Researcher: The target is a response regulatory domain-containing protein from unclassified Candidatus Omnitrophota.

Target sequence: MNTEHVVHHRKKRILAVDDDGLVRRSLEILLREAGYDPTVASNGQEALGFLVQRHFDLLITDIRMPGMDGLQVIQAVRQYCHEMKKQPIPEIVLTAYNDEQVRQSAIRLGVREFLLKPFKVDEFLKVLDRNLSR

Starting nanobody, numbered sequentially: EVQLQESGGGLVQAGGSLRLSCAASGSISSINFAGWYRQAPGKQREVVAVILSTGAAGYVDSVKGRFTISRDNAKNTVYLQMNSLKPEDTAVYYCNVRGRSPEFGSEWGKGTLVTVSS

Modeller: All structures and binding effects here come from computational prediction, not laboratory measurement.

Researcher: Gain, loss or no change from L52W with A57T?

Modeller: A large predicted loss. In the binder's CDR2, Leu52 rests against target Leu48, Ala76 and Gln79. Tryptophan shifts contact from Gln79 toward Val52 and Tyr80 and hydrogen-bonds to the Ala76 backbone, while the new Thr57 bonds to target Gln45. However, binder Asn32 and Ser53 lose their hydrogen bonds to Gln79. The added bulk may displace them, at a cost the new contacts cannot repay.

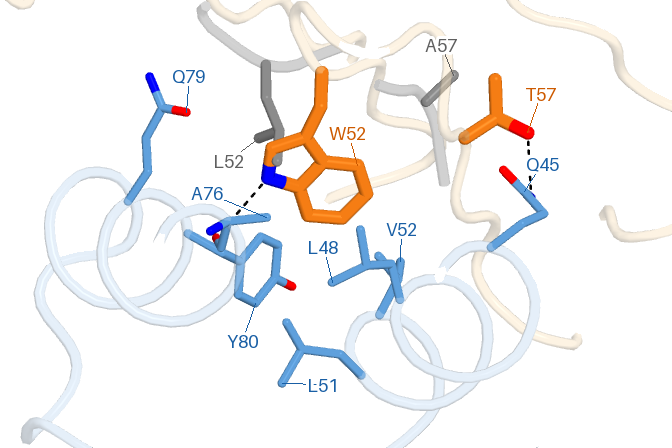
L52W and A57T near target Gln45, Leu48, Ala76 and Gln79, with old side chains gray, new ones orange and target residues blue. The close-ups each come from a single predicted structure, whose polar contacts are dashed; the text counts only contacts that most of the models share.

Researcher: What is the expected outcome of S53D with G58P, relative to the incumbent?

Modeller: Likely much impaired. Binder Ser53 hydrogen-bonds to target Gln79 through both backbone and side chain; aspartate keeps only the backbone bond. Proline presses against target Leu48 and Val52, which Gly58 only grazed, but binder Leu52 loses Leu48. Either the missing bond or a stiffened CDR2 could be responsible.

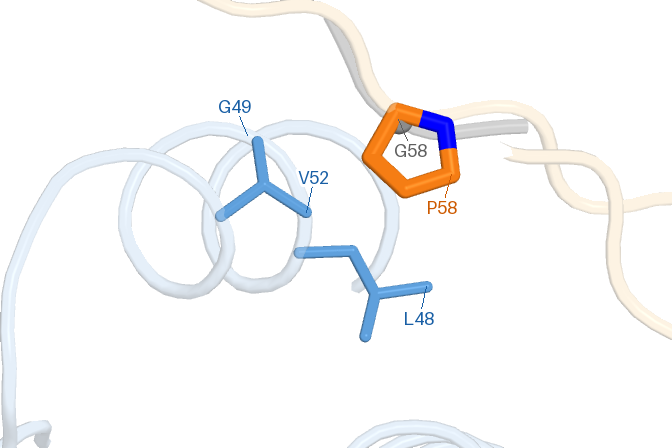
G58P beside target Leu48, Gly49 and Val52.

Researcher: Are F33N and G58S bad news for binding?

Modeller: Yes, very bad news in the prediction. Binder Phe33, in CDR1, lies against target Glu83 and Met84, and a small polar asparagine would probably cover them poorly. Serine also adds a side chain where Gly58 skims the target. The candidate has no reliable placement, so its contacts cannot be read.

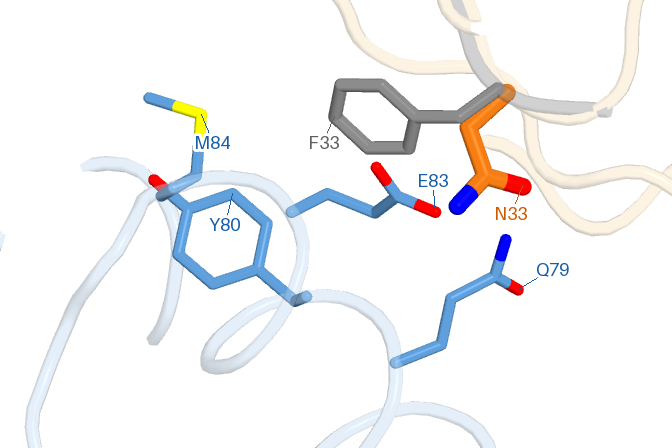
F33N overlaid on the earlier pose, near target Glu83 and Met84.

Researcher: Would A56V with R98N make the binder worse or better?

Modeller: Far worse, as modelled, with no dependable docking. Binder Arg98, in CDR3, forms a salt bridge with target Glu83, despite the like charge of nearby Lys85. Asparagine has neither that reach nor that charge. Valine enlarges binder Ala56, which brushes target Leu48 and Met68, but its effect cannot be separated.

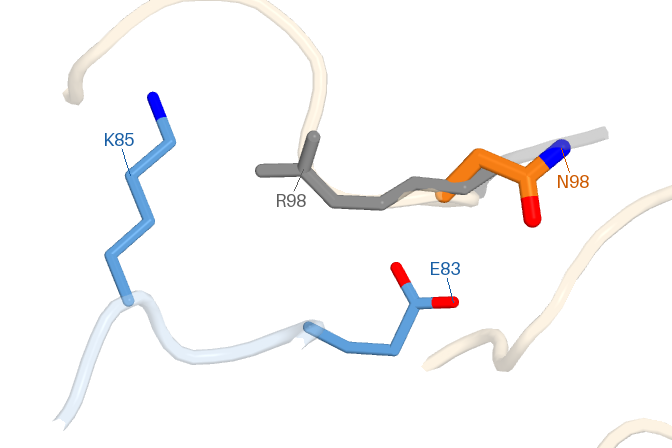
R98N overlaid on the earlier pose, near target Glu83 and Lys85.

Researcher: Gain, loss or no change from V50N with R98Y?

Modeller: A heavy predicted loss, and the pose is uncertain. Binder Val50, in CDR2, nestles against target Val52 and Tyr80, a greasy setting where asparagine may struggle to find hydrogen-bond partners. Tyrosine at binder position 98 is large, but cannot replace the salt bridge to target Glu83.

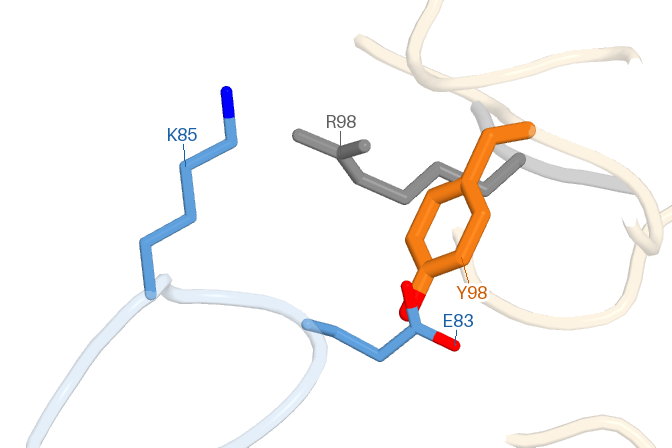
R98Y overlaid on the earlier pose, near target Glu83 and Lys85.

Researcher: How should F33R with R98Y compare with the incumbent?

Modeller: Likely much weaker, again without a trustworthy pose. The binder gives up Phe33's ring against target Met84 and Arg98's pairing with Glu83. An arginine at position 33 might in principle reach Glu83, but moving the positive charge there does not appear to compensate.

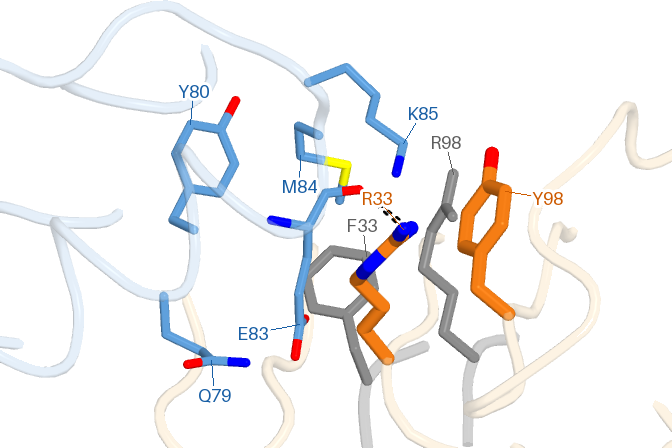
F33R and R98Y near target Glu83, Met84 and Lys85.

Researcher: Is A56L with G105I bad news?

Modeller: No, the prediction is good news, and this becomes the incumbent. Where binder Ala56 only brushed the surface, leucine settles against target Gln45, Leu48 and Met68. Ile105, in CDR3, lightly touches target Lys85, whereas glycine had no steady contact. Elsewhere, binder Tyr37 gains target Met84, Val50 gains Leu48, and Leu52 gains Tyr80. Filling hydrophobic space at position 56 is the likelier explanation, though the substitutions arrive together.

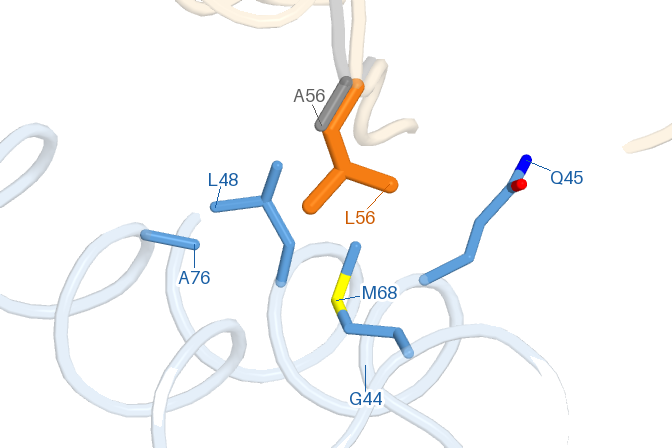
A56L beside target Gln45, Leu48 and Met68.

Researcher: Would S53H with G58R make that design worse or better?

Modeller: Much worse by prediction, with no convincing arrangement of the complex. Histidine replaces the compact binder serine that bonds to target Gln79. Binder Gly58 lies close to the helix carrying target Leu48 and Gly49, where there may be too little room for arginine.

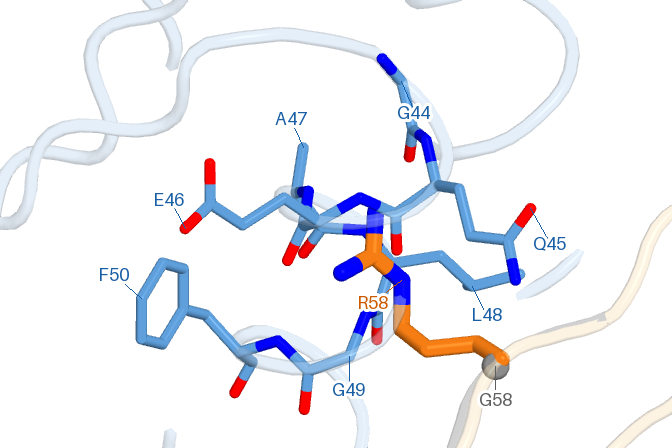
G58R overlaid on the earlier pose, near target Gln45, Leu48 and Gly49.

Researcher: Gain, loss or no change from Y59I with R98S?

Modeller: A large computed loss, and no settled pose. Binder Tyr59, in CDR2, only skims target Gln45, Gly49, Val52 and Gln53. Binder Arg98 does more, lying along target Glu83, pairing with its charge and bonding to its backbone. Serine is too short to reproduce that, making it the stronger suspect.

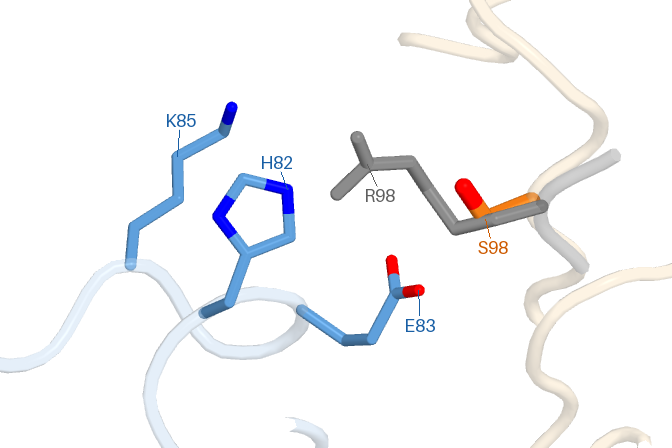
R98S overlaid on the earlier pose, near target Glu83 and Lys85.

Researcher: What is expected from F33N with G58S on the current incumbent?

Modeller: Likely much impaired, with the placement unresolved as before. Binder Phe33's cover over target Glu83 and Met84 is again removed, and Gly58 again gains a side chain. Having Leu56 and Ile105 in the binder does not rescue this pair.

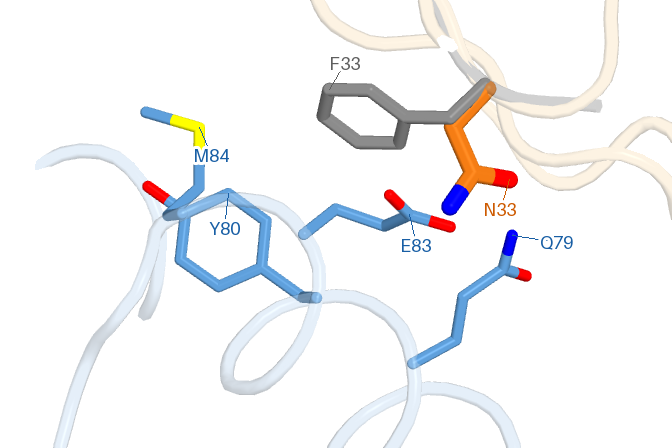
F33N overlaid on the earlier pose, near target Tyr80, Glu83 and Met84.

Researcher: Does F33H with L56N spell trouble?

Modeller: Yes, serious trouble in the model, which cannot place the binder reliably. Histidine keeps a ring at the binder position facing target Met84, but a more polar one. Asparagine resembles binder Leu56 in size, yet offers an amide to target Leu48 and Met68. Both plausibly weaken hydrophobic contact.

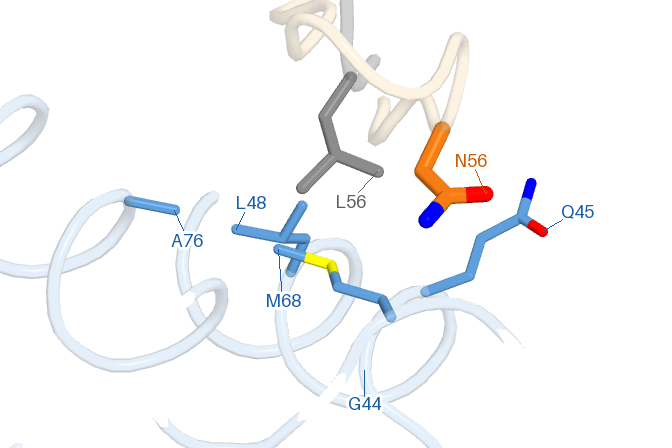
L56N beside target Gln45, Leu48 and Met68.

Researcher: Would F33N with L56N be worse or better?

Modeller: Far worse than the incumbent, as predicted, and no clear docking emerges. Amides replace the binder's hydrocarbon side chains facing target Met84 and the Leu48 and Met68 patch. Burying amides without partners is costly, which could explain this result.

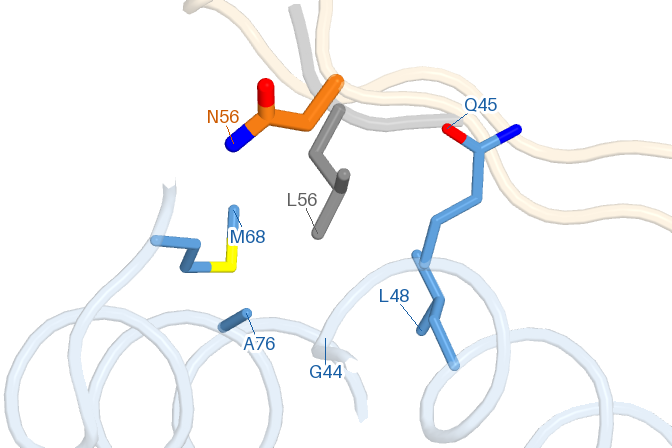
L56N overlaid on the earlier pose, near target Leu48 and Met68.

Researcher: Gain, loss or no change from F33L with S106D?

Modeller: A predicted gain, so both carry forward into the new incumbent. Binder Leu33 keeps target Glu83 and Met84 and adds Tyr80, suggesting that this site needs hydrophobic character but not a ring. Binder Asn32 gains a hydrogen bond to target Glu83, and framework Val47 meets target Val52. In exchange, binder Tyr37 leaves Met84, Ser53 loses its backbone bond to Gln79, and Asp61 no longer leans on Gln53. Neither serine nor aspartate at CDR3 position 106 touches the target steadily, so contacts cannot establish its share.

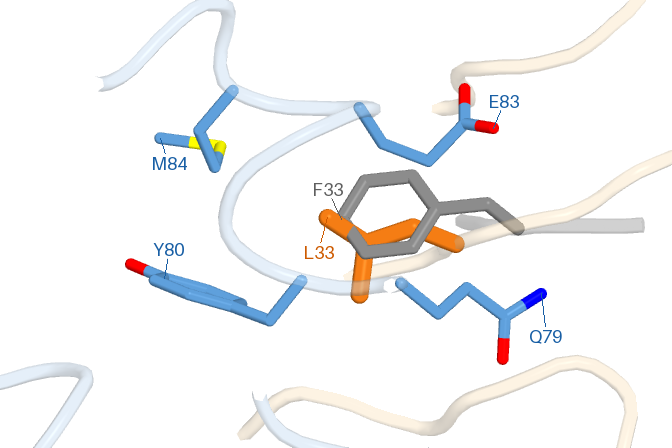
F33L beside target Tyr80, Glu83 and Met84.

Researcher: What is the expected outcome of L56N with R98I?

Modeller: Likely greatly impaired, with no credible pose. Binder Leu56 now contacts target Gly44, Gln45, Leu48 and Met68, a patch probably less suited to asparagine. Binder Arg98 lies against target Glu83 and Met84 and bonds to the Glu83 backbone. Isoleucine offers hydrocarbon surface, but its side chain cannot donate that bond.

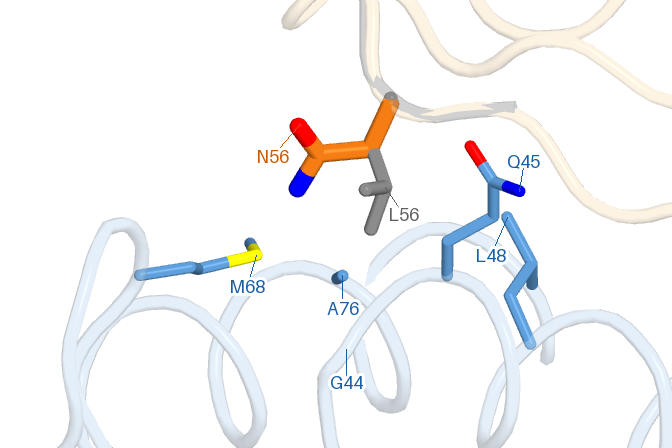
L56N overlaid on the earlier pose, near target Gly44, Gln45, Leu48 and Met68.

Researcher: Is N32Q with R100Q bad news?

Modeller: Neither good nor bad in the prediction, so the incumbent stays. In CDR1, binder Gln32 keeps asparagine's backbone bond to target Gln79 and its contact with Glu83, while trading a hydrogen bond to Glu83 for one to Gln79. That looks like an even exchange. CDR3 position 100 only grazes target His82 with either side chain.

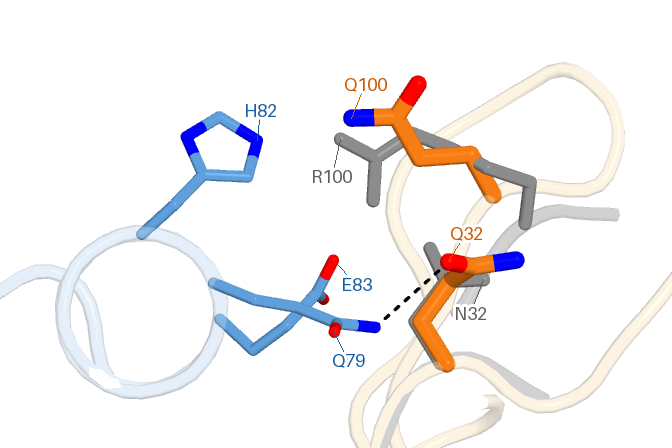
N32Q and R100Q near target Gln79, His82 and Glu83.

Researcher: Would L52N with R100P make the binder worse or better?

Modeller: Much worse, as modelled. Binder Leu52 fits among target Leu48, Ala76, Gln79 and Tyr80, whereas asparagine merely brushes Ala76 and Gln79. Binder Asn32 also loses its backbone bond to Gln79. Lost hydrophobic contact is a plausible cause, though Pro100 gives up the faint touch on target His82 and may distort CDR3.

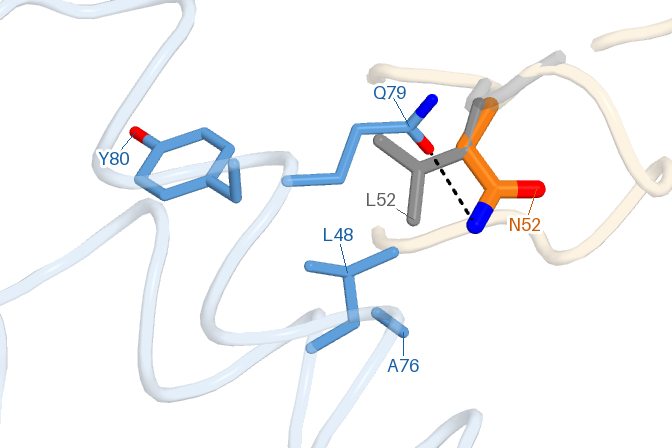
L52N near target Leu48, Ala76, Gln79 and Tyr80.

Researcher: Gain, loss or no change from N32H with G99D?

Modeller: A large predicted loss. Binder His32 preserves asparagine's contacts with target Gln79 and Glu83. Aspartate, however, puts a negative charge near Glu83, which CDR3's Gly99 only grazed. Repulsion is the natural inference, although losing glycine's flexibility may also matter.

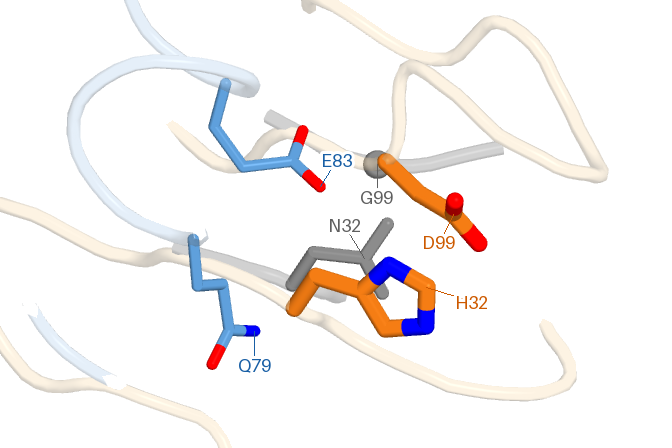
N32H and G99D near target Gln79 and Glu83.

Researcher: Which design is best overall, and what does this target want?

Modeller: The design carrying F33L, A56L, G105I and S106D has a confidently modelled interface and is predicted to bind far better than the start.

Final sequence: EVQLQESGGGLVQAGGSLRLSCAASGSISSINLAGWYRQAPGKQREVVAVILSTGLAGYVDSVKGRFTISRDNAKNTVYLQMNSLKPEDTAVYYCNVRGRSPEFIDEWGKGTLVTVSS

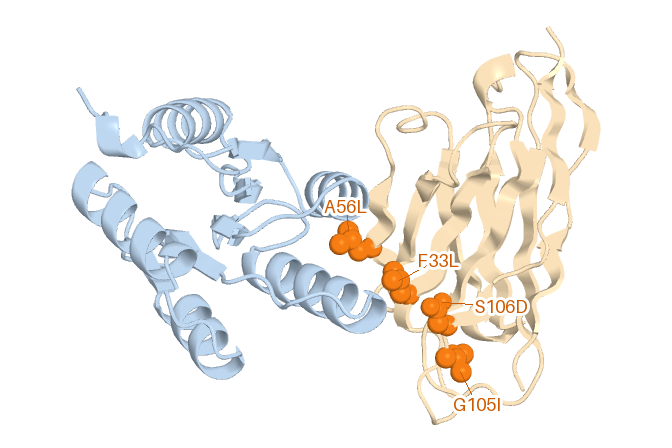
The final complex, with the target pale blue, the binder pale orange and side chains that differ from the start as orange spheres.

Modeller: The predictions favor medium-sized hydrophobic side chains against the target's helices: binder Leu33 on Tyr80 and Met84, Val50 on Leu48 and Val52, Leu52 among Leu48, Ala76 and Tyr80, and Leu56 on Leu48 and Met68. Around these, they favor hydrogen bonds to target Gln79 and Glu83, supplied by binder Ser53, an amide at position 32 and the long Arg98. At the margins, binder Lys64 forms a salt bridge with target Glu46, and Phe104 rests on Lys85.

They disfavor polar replacements at the hydrophobic positions, tryptophan at binder position 52, replacing Gly58 or Arg98, and an acid at position 99 beside target Glu83. Because every candidate pairs two substitutions, these preferences remain inferences, best supported where a pattern recurs, as at binder positions 33, 56, 58 and 98.